Tuning a minibinder against a Zostera marina pentatricopeptide repeat protein

The target was a pentatricopeptide repeat-containing protein from Zostera marina.

Target sequence: MDDAWSAFDHLPVKNSVTWTAVIVGYSQIGSNMIALNLFDSMLKTDVRPDKFVISSAISACSSLNFIDNGKQIHGYLYRNEIELDISMNNVVLDFYTKCRKVNVASKLFETMTDSRNIVSWTIMIAGYMQNSCDTDAMVLFAEMTRSGWAADAFARIEVWEDSKKADGKKVSCSCRAALGVLCSQPSFFTL

Starting binder: PTEEEVEERMERLARDFNREFRAIMAEYARRYRELVARHGGDLSTPEGARELRELLRSRFLKVLGKYVDFLMNFENLEAMKEEARRRAAS

Predicted starting complex, target first:
Amino acid sequence: MDDAWSAFDHLPVKNSVTWTAVIVGYSQIGSNMIALNLFDSMLKTDVRPDKFVISSAISACSSLNFIDNGKQIHGYLYRNEIELDISMNNVVLDFYTKCRKVNVASKLFETMTDSRNIVSWTIMIAGYMQNSCDTDAMVLFAEMTRSGWAADAFARIEVWEDSKKADGKKVSCSCRAALGVLCSQPSFFTL
Amino acid sequence: PTEEEVEERMERLARDFNREFRAIMAEYARRYRELVARHGGDLSTPEGARELRELLRSRFLKVLGKYVDFLMNFENLEAMKEEARRRAAS
């Protein structure tokens, strides 16, 4: 990264591609403060950040526990009408759960009714557990399993496991057994 | 990363999950036997039933935490593998 930074710093003209490469690169190696400082510098130019840069900036805020900065970047998305696809919503969802704002994350999750994937559900379930909302996590897991799309994810894992057994590899996943434990629980949720 | 590199990460993920799941199940099998012994083999009393529910809830939450971590990582790795396939095909 130091060589890439030096090359970037010496560029006479910095465009969207060069900003994205450096900001995303620093974020990926865990240099989150550098990535955020570069993001702030980018915002002072006329080069507009793309969704990958913004995603990296929010993730850096999550890792640094920079709650106010992350909220400001989230507000930037709305003020600038940047598209909130499933991937961006999941990044925002993860940010709020890690910053102990599980109620905000829950409200966002409720708005995602047509744009959820298995990652969306797992972020919320894990977020509830991390915030000592164990009953909410258990209820949400039951809701996930009643949805049709969860069955597709489970089937893909099973097919993958079967292919590994056919190759003679000892990598069988305990997912079927774990799901058996999770689906055979006593009815203490329903009471 | 190449398709092969992603596949190796998926295999590692599965092995780690298997190890952790088996450790949870072994821990709770021991705690169940201790619970049964403390109640003289009868868990139908109000106290025995309460302690059993607490044990099962605790096991459920431990398994749930590991399971959702696995699901999230597996989905992310599948997406990476598909991207690697697309690059190799072009």

All structures and mutational effects described here were predicted by computer, not measured.

The first mutant carried N18L, in the binder's first helix. N18 hydrogen-bonded to target S174 and the backbone of S172, and rested against C173. Swapping in leucine left a far weaker predicted binder, which could not be placed reliably on the target. Leucine's side chain cannot form hydrogen bonds, so an anchor to this loop was probably lost.

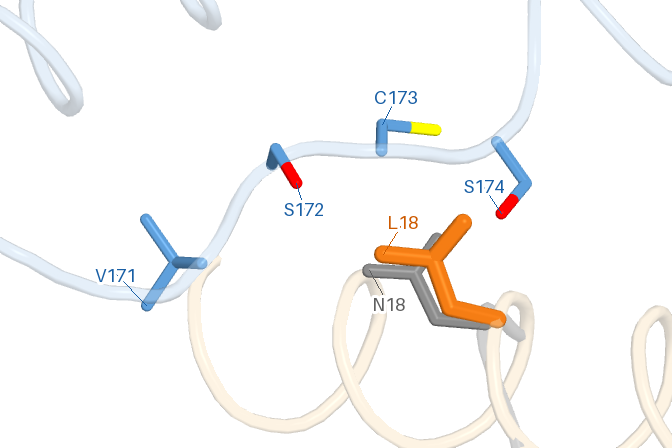
N18L overlaid on the earlier pose, with the old side chain gray, the new one orange and target V171, S172, C173 and S174 blue. Throughout, dashed lines are the polar contacts of just the one model drawn; the text goes by what most predictions agree on, which may be fewer bonds.

E7K/Y67L/L71P/M72Y spanned both helices. Binder E7 paired with target K164, Y67 lay among F141, F154 and L179, L71 met I118, T122 and F154, and M72 grazed T122. With these mutations, the binder was expected to bind much less tightly. No dependable complex emerged. Charge repulsion, a lost aromatic ring and a helix-breaking proline were all plausible causes, but none was tested alone.

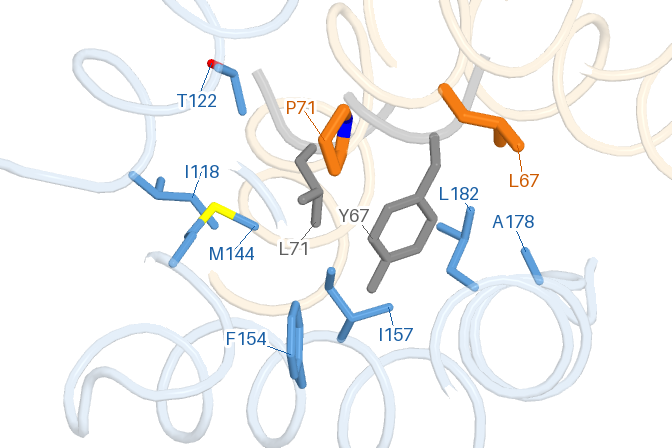
Y67L and L71P overlaid on the earlier pose, near target I118, T122, F154 and L182.

F17L shrank a first-helix side chain that lay against target S174 and A178. Predicted binding moved sharply downward. The mutant's placement was uncertain, though the drop suggested that leucine could not fill the ring's space.

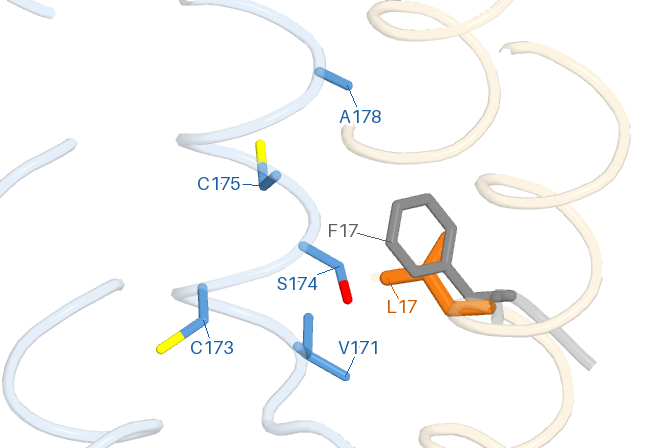
F17L beside target C173, S174, C175 and A178.

The binder was next altered by M25E, replacing a first-helix methionine that leaned on target V181. Its modelled grip tightened, and this mutant became the working design. E25 only brushed V181, while binder R59 gained contact with that valine and M72 with target T122; binder Y67 and L71 lost target F154. Glutamate may suit the interface edge better, although the contacts offered no clear explanation.

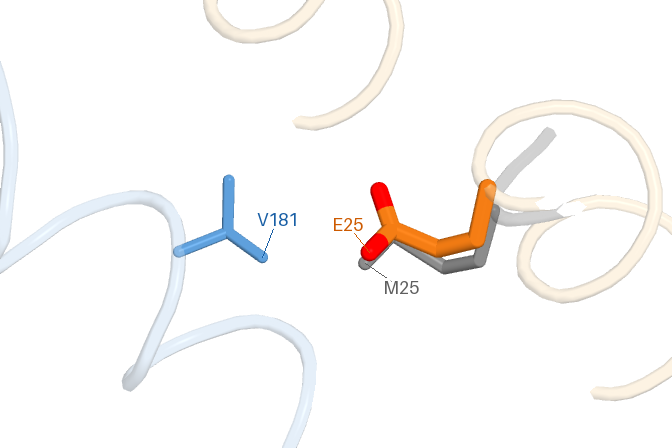
M25E beside target V181.

F70M replaced a second-helix ring touching target I157, C173 and C175. It seemed to leave predicted affinity about where it was, and was not kept. M70 held only C175, so a flexible hydrophobic side chain may be enough here.

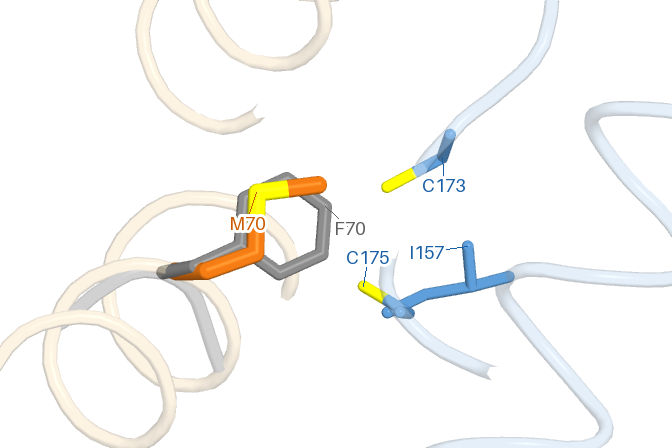
F70M with target I157, C173 and C175.

V68A/M72Q/E75Q/N76M changed a stretch of the second helix. Binder V68 touched target T122 and I125, M72 met T122 and I123, E75 formed a salt bridge with R156, and N76 grazed V119. The set appeared detrimental to computed binding. A68, Q72 and Q75 made only glancing contacts, and M76 made no consistent one. Lost packing and the missing salt bridge could both have contributed.

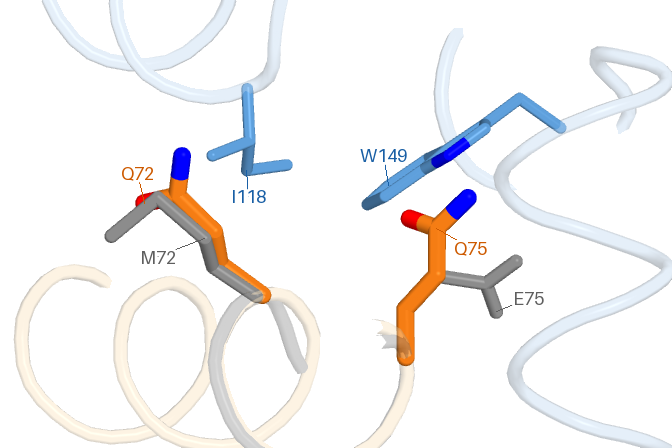
E75Q and M72Q near target I118 and W149, with the old binder overlaid on the new pose.

M10Q/N18H/F21L/L61T followed. In the first helix, M10 touched target W160, N18 bonded to S172 and S174, and F21 covered S174, A177, A178 and V181. In the second, L61 met target M129, D134 and M138. Swapping in this set gave a weaker predicted binder. Q10 gained a hydrogen bond to W160, but H18 lost the backbone bonds, L21 lost V181 and T61 scarcely reached its partners. The losses presumably outweighed the gain.

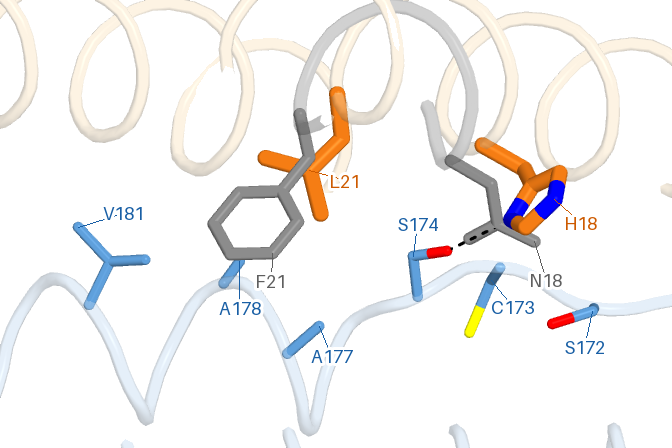
F21L and N18H with target S172, S174, A177, A178 and V181.

L64I changed a second-helix leucine nestled among target I125, M129, A137, F141 and L182. With it, the binder was expected to bind far less tightly. I64 kept I125 and L182 but traded the rest for T122 and A126, and neighboring contacts rearranged. Isoleucine branches closer to the backbone, and that shape probably fitted this hydrophobic pocket poorly.

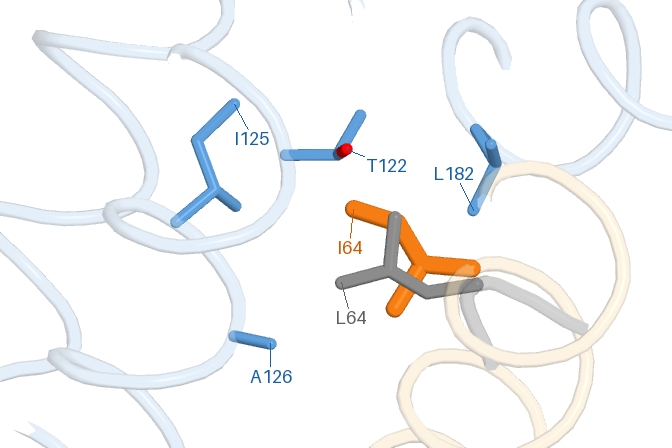
L64I near target T122, I125, A126 and L182, with the old binder overlaid on the new pose.

E11D shortened a first-helix glutamate that formed salt bridges with target K164 and K169 and touched W160 and V171. Predicted binding moved in neither direction, and E11 stayed. D11 retained only the K164 bridge, suggesting that the other contacts added little.

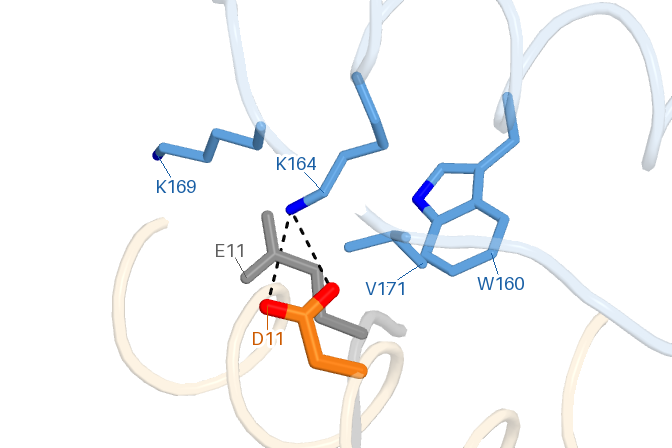
E11D with target W160, K164, K169 and V171.

The binder was then altered by F74L, at a second-helix ring lying against target I157 and W160. Its computed grip loosened. L74 still reached I157 but not W160, so packing between the aromatic rings probably mattered.

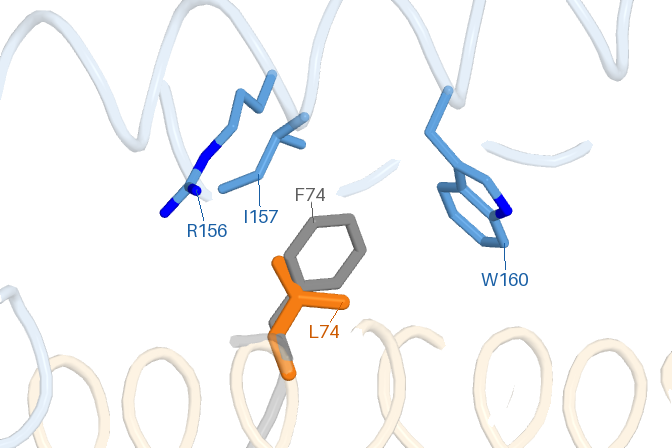
F74L with target R156, I157 and W160.

E7D trimmed a glutamate early in the first helix that hydrogen-bonded to target W160 and paired with K164. Predicted affinity seemed to stay where it was, and the mutation was not adopted. D7 kept the salt bridge alone, implying that the hydrogen bond was dispensable.

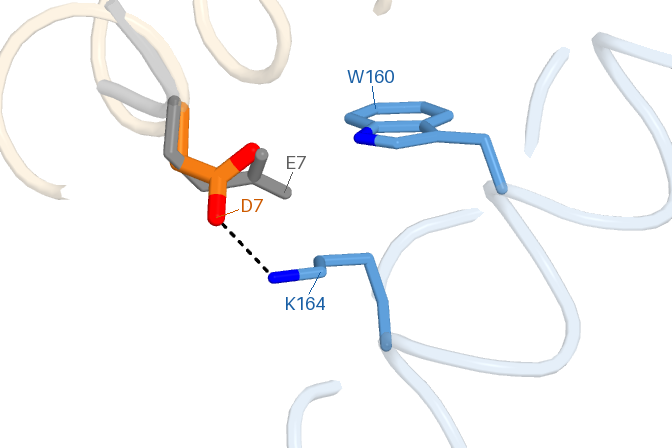
E7D with target W160 and K164.

M72R put a charge where a second-helix methionine touched target T122 and I123. It appeared beneficial to modelled binding and joined M25E in the working design. R72 only skimmed target V119, T122 and I123, so contacts did not explain the gain. Arginine may simply be more at home at a water-exposed margin.

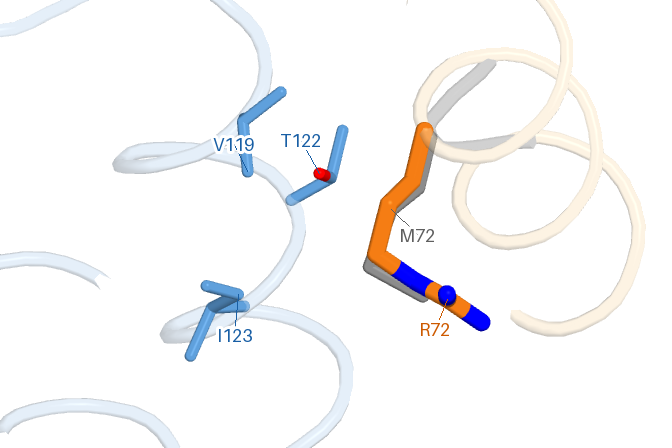
M72R beside target V119, T122 and I123.

F21L was now tried alone, removing the first-helix ring over target S174, A177, A178 and V181. The swap left an about equally good predicted binder and was not retained. L21 kept all but V181. This tolerance suggested that the earlier M10Q/N18H/F21L/L61T mutant had suffered from its other mutations or from their combination.

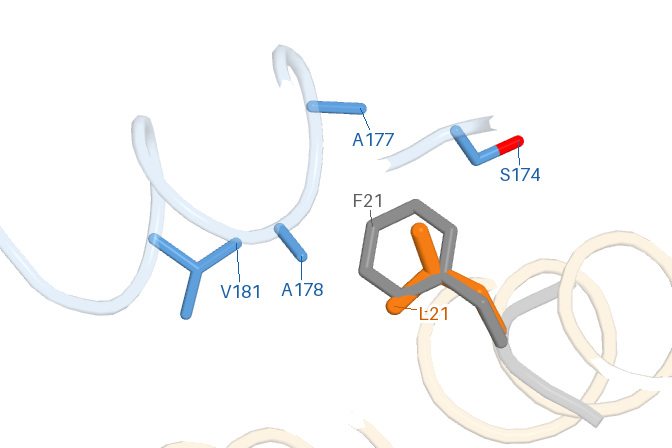
F21L with target S174, A177, A178 and V181.

M10I/R22N/F60Y/E78Q involved both helices. Binder M10 touched target W160, R22 had no regular partner, F60 met M138, L182 and F189, and E78 paired with R156. With these mutations, the binder was expected to bind more tightly, and all entered the working design. I10 kept W160, N22 grazed target S174, Y60 exchanged F189 for F188, and Q78 gave up the salt bridge. Binder L64 also gained target M138, while F74 and E75 settled against R156. Better overall packing may have been responsible, but no single mutation could be credited.

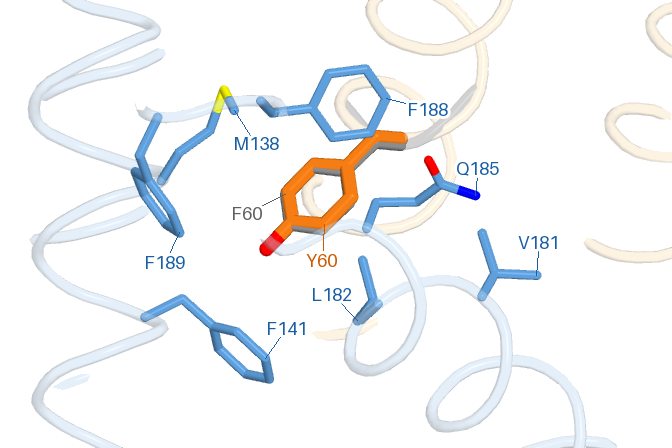
F60Y among target M138, L182, F188 and F189.

E11V removed the first-helix charge that paired with target K164 and K169. Computed binding stayed roughly level, and the working design kept E11. V11 touched target V171 instead. Either that hydrophobic contact compensated, or the salt bridges were worth little, as is common for charges exposed to water.

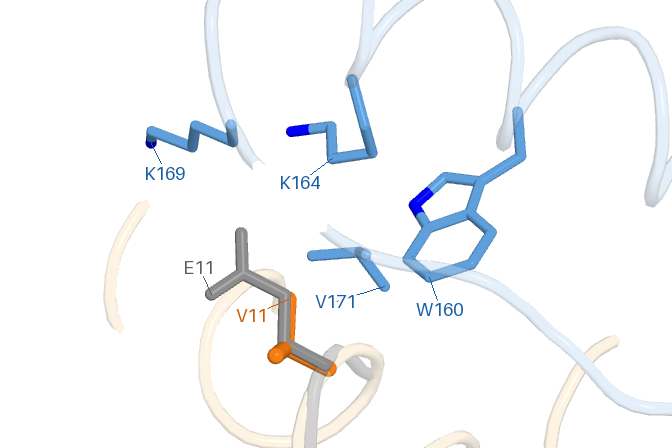
E11V with target W160, K164, K169 and V171.

The best design carried M10I/R22N/M25E/F60Y/M72R/E78Q and was predicted to bind far better than the starting binder, with a confidently modelled interface.

Best design: PTEEEVEERIERLARDFNREFNAIEAEYARRYRELVARHGGDLSTPEGARELRELLRSRYLKVLGKYVDFLRNFENLQAMKEEARRRAAS

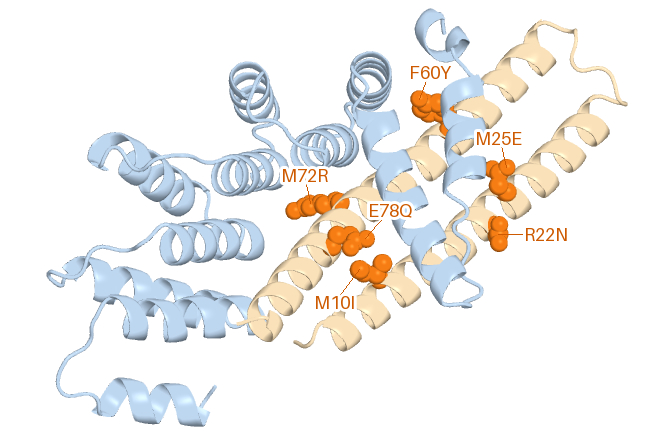
The whole final complex, with the target pale blue, the binder pale orange and side chains that differ from the start as orange spheres.

Against this target, the predictions favored a closely fitted hydrophobic face. Single mutants made the clearest case for leucine at binder position 64, in the pocket around target I125, M129 and F141, and for phenylalanine at 17 and 74, against target A178 and W160 respectively. They also favored asparagine at 18 as a polar anchor to the target loop at S172 and S174. Binder Y60, L61, Y67, V68 and L71 extended the face, and E75 paired with target R156, although these positions changed only in groups.

At the margins, the predictions preferred glutamate at binder position 25 and arginine at 72 over methionine. They tolerated aspartate at 7, aspartate or valine at 11, leucine at 21 and methionine at 70. They argued against shrinking the rings at 17 and 74, removing the hydrogen bonds at 18, changing the branching at 64 and, less certainly, placing proline in the second helix.